# Mutating a nanobody against SPEG neighbor protein

The target is the Ig-like domain of human SPEG neighbor protein.

Target sequence: PRVLEPLKDVVLIEGSAAKLTCRISAFPDPFIRWSKDGKELRDGPKYRYVFEDPDVVALVVRDGELADLGQYSINVTNPFGQCSDSARIL

Starting nanobody, numbered sequentially along the chain: QVQLQESGGGSVQAGGSLRLSCVASGSVSSINFYDWYRQAPGKQRELVAGILSSGRTSYGDFVKGRFTISRDNAKNTVYLQMDSLKPEDTAVYYCAAFIFRGPSVVTDYWGHGTQVTVSS

Modelled complex:
């Protein structure tokens, strides 16, 4: 797999959501994991895994607060290997 | 602006079924995904199910195949079919819709909720 358009840093607005987006080439059968400061994030009410089109992947961080600032990473795995990228929520 | 209206809640015996509906109005073509959430008294809100505009679905771990989310684009309606209901499924169920307003901006809209009560 490859990152085609990388993540970019985003600014957090307290009480709002932040969205980190990248475009990847990960066919077939990609597995996506997002993490913050090295800790895996579970898809759920706080962190939402979003898949747009076949090759655009995003993470939505809801109810933004100061604790949400930091470095977020995506790890993409398929049968042929893995790739990763990182960006900051500021 | 998006407005969401849930319906289909009510009381049912354990083992029964309910089908919740969520009708969206307003800027519905802009909606990127819908979720169903639930909240029982004294508990945190938790994800039940989600559906993207592409049709791809996801479910909270506690669902274990008992619930199915679906949508009807012609009616701008999202459904939650709930089967094999248990007393612990008792909660207010909320529909939420999410619109991406830019690469880093998401706006969410919430319905008022519909009560589901499951008797043992």
């Amino acid at each position: 797999p490859r990152v085609l358009e990388p993540l970019k840093d985003v600014v957090l607005i307290e009480g709002s959501a932040a969205k980190l987006t990248c475009r990847i080439s990960a066919f077939p059968d990609p597995f996506i994991r997002w993490s913050k400061d090295g800790k895996e994030l579970r898809d759920g009410p706080k962190y939402r895994y979003v898949f747009e089109d076949p090759d655009v992947v995003a993470l939505v961080v809801r109810d933004g607060e100061l604790a949400d600032l930091g470095q977020y990473s995506i790890n993409v795995t398929n049968p042929f290997g893995q790739c990763s990228d990182s960006a900051r929520i500021l | 602006q998006v407005q969401l209206q849930e319906s289909g809640g009510g009381s049912v015996q354990a083992g029964g079924s309910l089908r919740l509906s969520c009708v969206a109005s307003g800027s519905v073509s802009s909606i990127n995904f819908y979720d169903w959430y639930r909240q029982a008294p004294g508990k945190q809100r938790e994800l039940v199910a989600g559906i993207l505009s592409s049709g791809r679905t996801s479910y909270g771990d506690f669902v274990k195949g008992r619930f199915t989310i679906s949508r009807d684009n012609a009616k701008n309606t999202v459904y939650l079919q709930m089967d094999s209901l248990k007393p612990e499924d008792t909660a207010v169920y909320y529909c939420a819709a999410f619109i991406f307003r830019g690469p880093s901006v998401v706006t969410d809209y919430w319905g008022h909720g519909t009560q589901v009560t499951v008797s043992s």

All structures and binding effects here are computed rather than measured, so they may be mistaken.

## N32D

Is N32D, in the binder's CDR1, predicted to weaken the interaction?

Result: Yes, it weakens the predicted interaction. N32 has no lasting target contact, yet with D32 the complex cannot be modelled reliably. The contacts do not explain this, and the parent sequence stays.

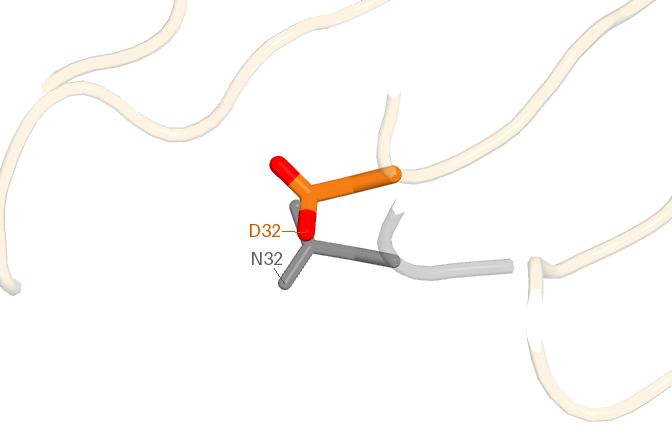
N32D, with no target residue close enough to draw; close-ups show the old side chain in gray, the new in orange and target residues in blue. Here and below, any dashes link polar atoms that lie close in one sampled model; the description keeps to bonds found in a majority of the models.

## T107D

Only candidates that improve predicted binding are kept. Does T107D qualify?

Result: It doesn't; predicted binding is flat. Neither side chain at this CDR3 position engages the target steadily. Packing against target R48, F51 and V60 thins elsewhere, at no evident cost.

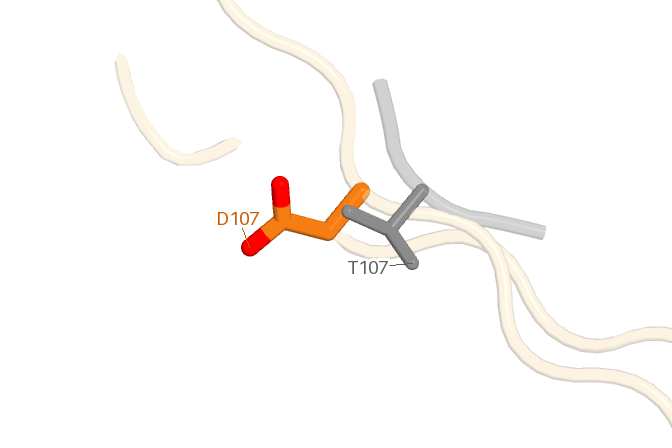
T107D, with no target residue near enough to show.

## F98D

After F98D, is the binder expected to bind more or less avidly?

Result: Apparently neither; predicted binding looks unchanged. In CDR3, D98 replaces ring packing on target R62 with a salt bridge, and binder D35 also pairs with that arginine. Binder W110 and L47 lose their packing on target R62 and G44, respectively, so gains and losses may cancel. The mutation is dropped.

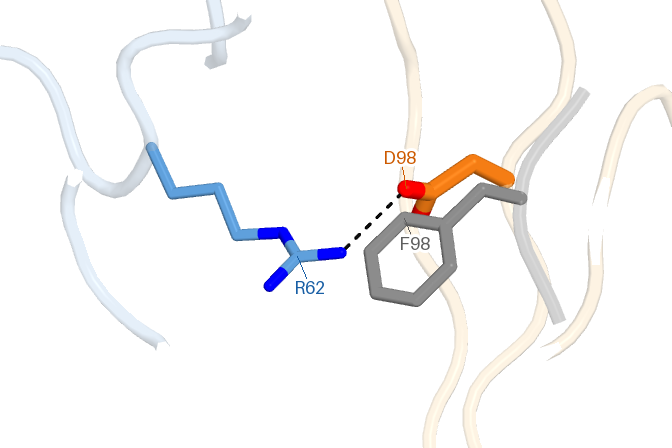
F98D beside target R62.

## S104D

Is S104D an upgrade?

Result: No, more of a sidegrade in predicted binding, and it is not kept. Both side chains at this CDR3 position rest against target V10, which offers a carboxylate no charge to pair with. Binder L52 also loses touch with target F51.

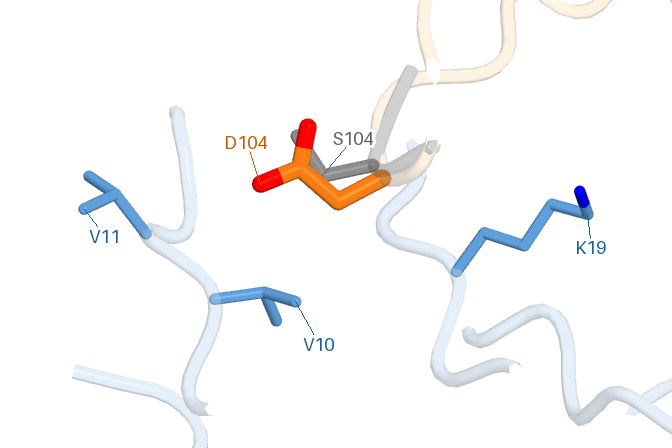
S104D with target V10, V11 and K19.

## F33E

Which is predicted to bind more tightly, the F33E candidate or the parent sequence?

Result: The parent sequence. In CDR1, F33 lies against target R48 and V50, whereas E33 yields no dependable model of the complex. A glutamate could in principle pair with R48, but nothing here shows it doing so.

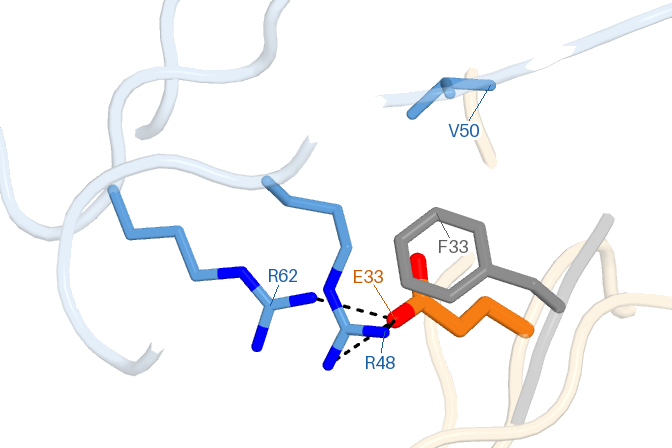
F33E with target R48, V50 and R62.

## L52S, F98L and P103R

Do L52S, F98L and P103R together weaken the predicted interaction?

Result: No, the modelled interaction tightens, and this candidate becomes the parent sequence. In CDR3, P103 only grazes target K19 and T21. The long, positive R103 forms a salt bridge with target E5, hydrogen-bonds to the backbone of P6 and T21, and packs against T21, despite the like charge of K8 nearby. The backbones of binder G102 and S104 now hydrogen-bond to target K19, and binder D35 pairs with target R62.

The smaller side chains give up contact: S52, in CDR2, leaves target F51, and L98 merely brushes R62. R103 is a plausible source of the gain, but no candidate separates the three mutations.

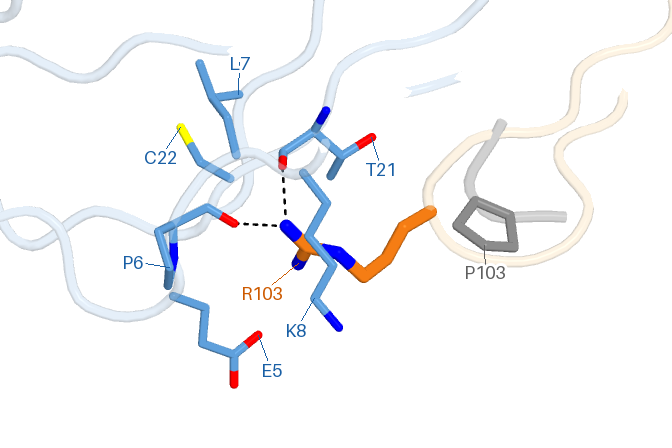
P103R with target E5, P6, L7, K8, T21 and C22.

## F100Q

Does F100Q qualify as an improvement?

Result: It doesn't; predicted binding goes down, so F100 stays. This CDR3 ring lies across target K19, V50 and E52, whose hydrocarbon portions can form a nonpolar bed. With glutamine, no reliable bound arrangement emerges, perhaps because a polar amide covers that surface poorly.

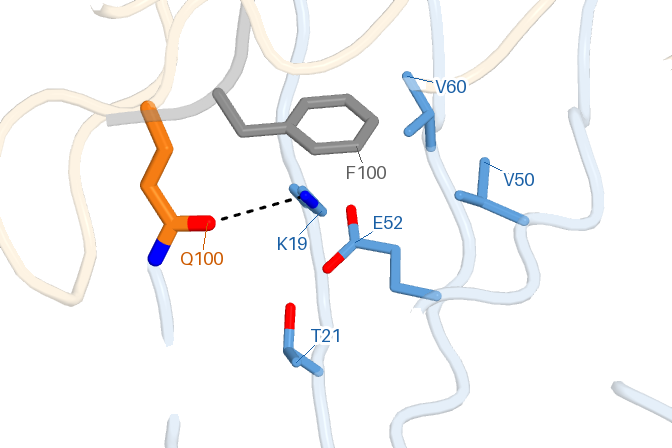
F100Q with target K19, T21, V50, E52 and V60.

## S58N

With S58N, is the binder expected to hold the target more or less avidly?

Result: More avidly, the prediction suggests, and N58 joins the parent sequence. Both serine and asparagine hydrogen-bond from CDR2 to target R48. The longer amide may meet the arginine at a better distance or angle, though the contacts show no difference.

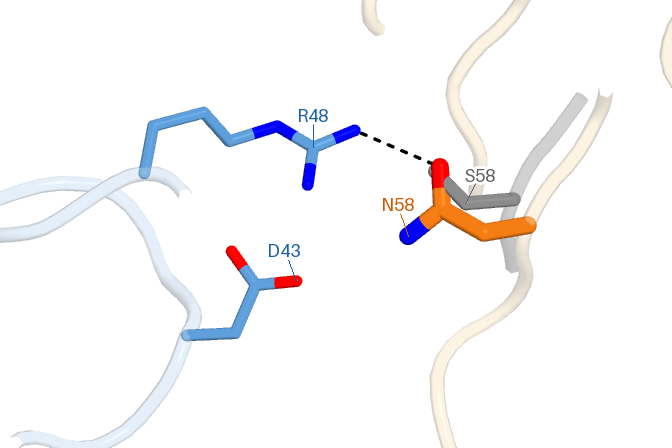
S58N with target D43 and R48.

## F33I

Is F33I an upgrade?

Result: Yes, a predicted upgrade, and it is carried forward. In this parent sequence F33 leans on target R48, whereas I33 packs against V50. A branched aliphatic side chain may fit that strand's valine better than the ring does.

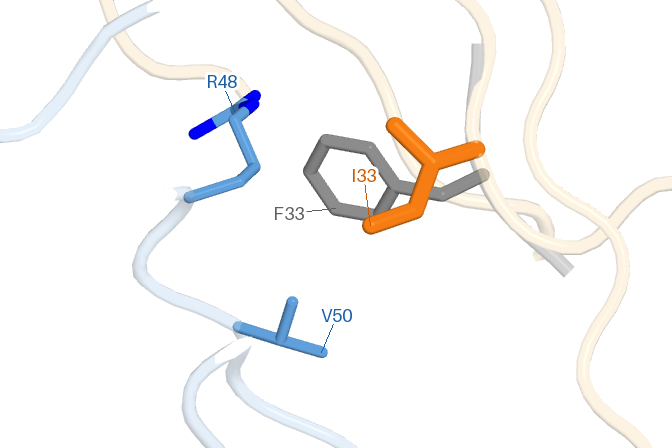
F33I with target R48 and V50.

## N58Y

Between the N58Y candidate and the parent sequence, which has the tighter predicted binding?

Result: The parent sequence, by a wide margin. The hydrogen bond from N58 to target R48 gives way to tyrosine packing, and binder L98 gains contact with target R62. The ring may be too bulky for this spot beside R48.

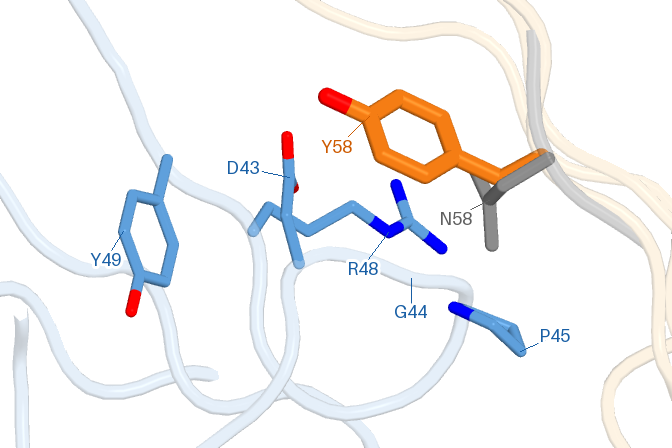
N58Y, with the old binder laid onto the new pose, near target D43, G44, P45, R48 and Y49.

## F100L

Does F100L weaken the predicted interaction?

Result: Yes, it weakens it greatly, and the mutation is discarded. Leucine still touches target K19 and E52 but misses V50. Binder S104 also loses its packing on target V10 and its backbone hydrogen bond with K19. Nonpolar character alone seems insufficient: the broad ring may both span the patch and steady CDR3.

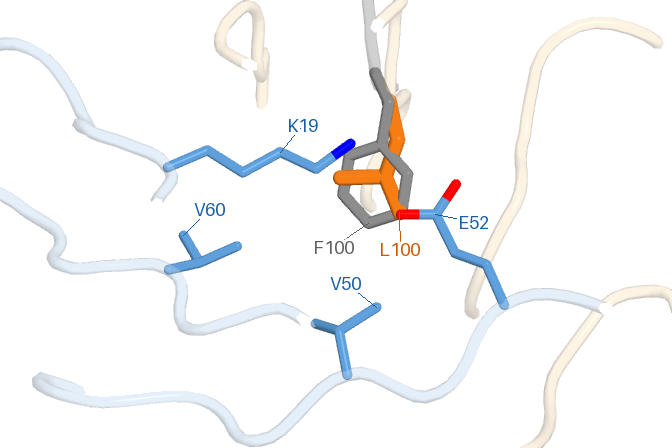
F100L with target K19, V50, E52 and V60.

## V28I

If only gains in predicted binding count, does V28I make the cut?

Result: It does; predicted binding goes up, and I28 enters the parent sequence. Neither residue at this CDR1 position makes steady target contact. Elsewhere, binder L98 settles against target V60 and binder D108 against R62. The effect is presumably indirect, and the contacts do not reveal how it arises.

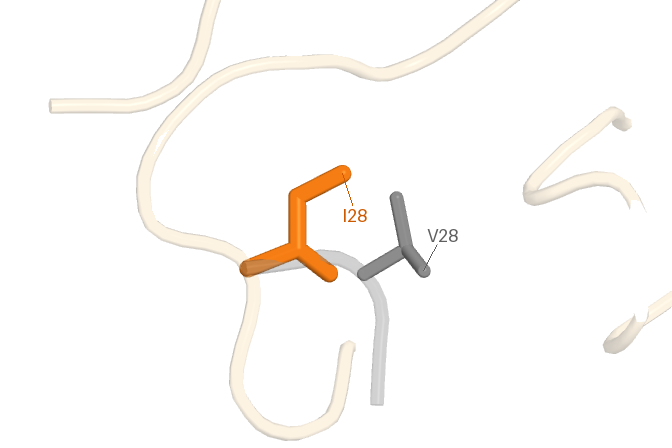
V28I, with no target residue within drawing range.

## N58Y with I28 in place

On this parent sequence, is N58Y expected to make binding more or less avid?

Result: Far less avid, by prediction, so N58 remains. This time Y58 both hydrogen-bonds to target R48 and packs on it, so a missing hydrogen bond cannot account for both tyrosine outcomes. Binder D35, L98 and V106 lose packing on target R48, V60 and A18, respectively, consistent with a bulky ring disturbing the wider fit.

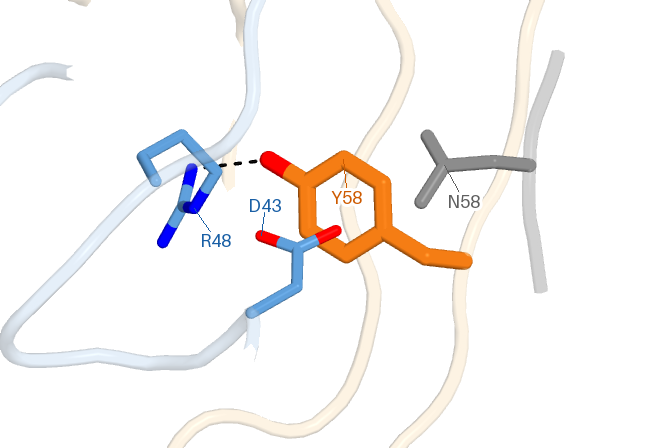
N58Y with target D43 and R48.

## N32D, Y34M and S54G

Is the combination of N32D, Y34M and S54G an upgrade?

Result: No, a predicted sidegrade, and the parent sequence stands. None of these CDR1 and CDR2 positions holds a steady target contact before or after, though binder I33 slips off target V50. The earlier penalty for N32D is not apparent, but both the background and the accompanying mutations differ.

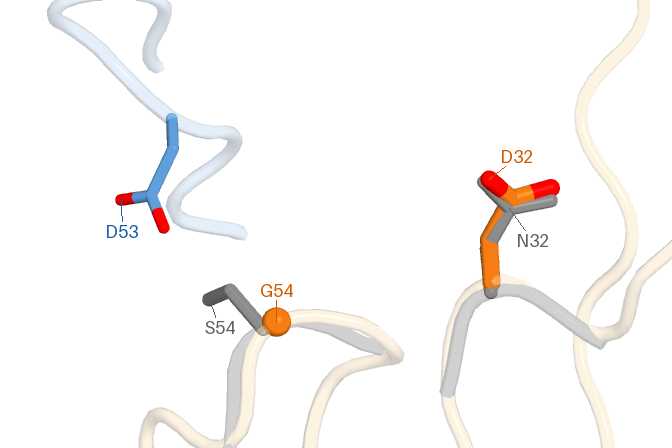
S54G and N32D, with target D53.

## F100D

Which should bind more tightly according to the models, the F100D candidate or the parent sequence?

Result: The parent sequence, by far. With aspartate replacing the ring that covers target K19, V50 and E52, the binder finds no credible placement. A short carboxylate offers little nonpolar surface and may be repelled by E52, even with K19 close by.

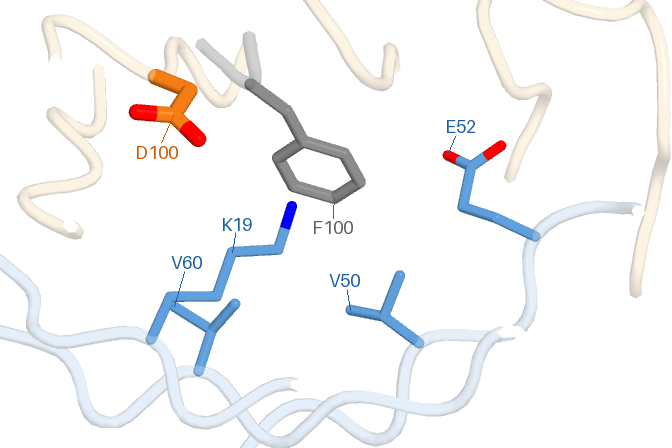
F100D with target K19, V50, E52 and V60.

## I33D

Does I33D weaken the predicted interaction?

Result: No, the modelled interaction is essentially unaffected, and I33 is retained. Aspartate only skims target V50, where isoleucine packs. That contact therefore seems dispensable in this background, and the earlier F33E result cannot mean that position 33 always rejects an acid.

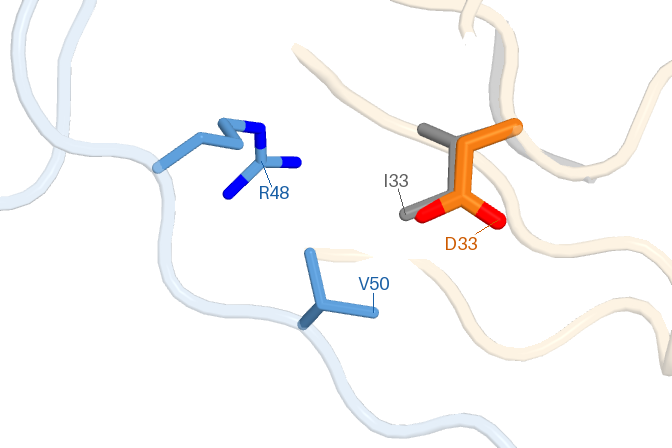
I33D with target R48 and V50.

## What the target wants from a binder

The best design carries V28I, F33I, L52S, S58N, F98L and P103R. It is predicted to bind far better than the starting nanobody, with a confidently modelled interface.

Final sequence: QVQLQESGGGSVQAGGSLRLSCVASGSISSINIYDWYRQAPGKQRELVAGISSSGRTNYGDFVKGRFTISRDNAKNTVYLQMDSLKPEDTAVYYCAALIFRGRSVVTDYWGHGTQVTVSS

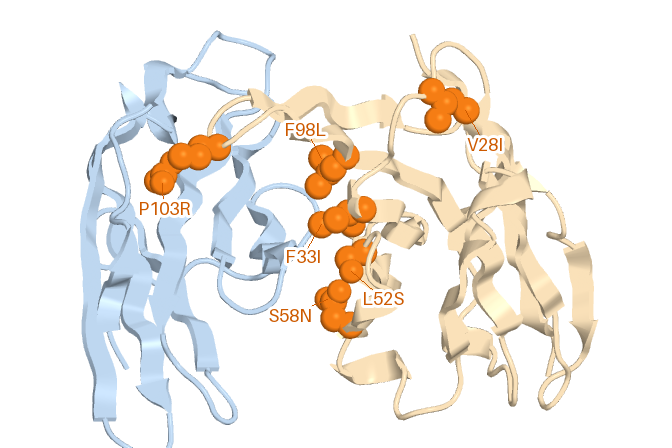
The final complex, with the target in pale blue, the binder in pale orange and side chains that differ from the start as orange spheres.

The predictions favor phenylalanine at binder position 100, spanning target K19, V50 and E52. Around it, they favor aliphatic side chains: binder I33 on target V50, L98 on V60, and V106 on A17, A18, K19 and V60. Binder I28 appears to help indirectly.

The target's arginines take acidic and compact polar partners. Binder D35 pairs with R48 and R62, D108 pairs with R62, and N58 hydrogen-bonds to R48. Framework residues L47, Y37 and W110 add packing on target R48, the G44–P45 loop and R62, respectively. Binder R103 reaches target E5, P6 and T21, although its benefit is seen only alongside L52S and F98L.

The predictions argue against tyrosine at binder position 58 and against glutamine, leucine or aspartate at 100. Simply adding negative charge is not favored either: despite the target's arginines and lysines, no candidate with a new acidic residue improves predicted binding.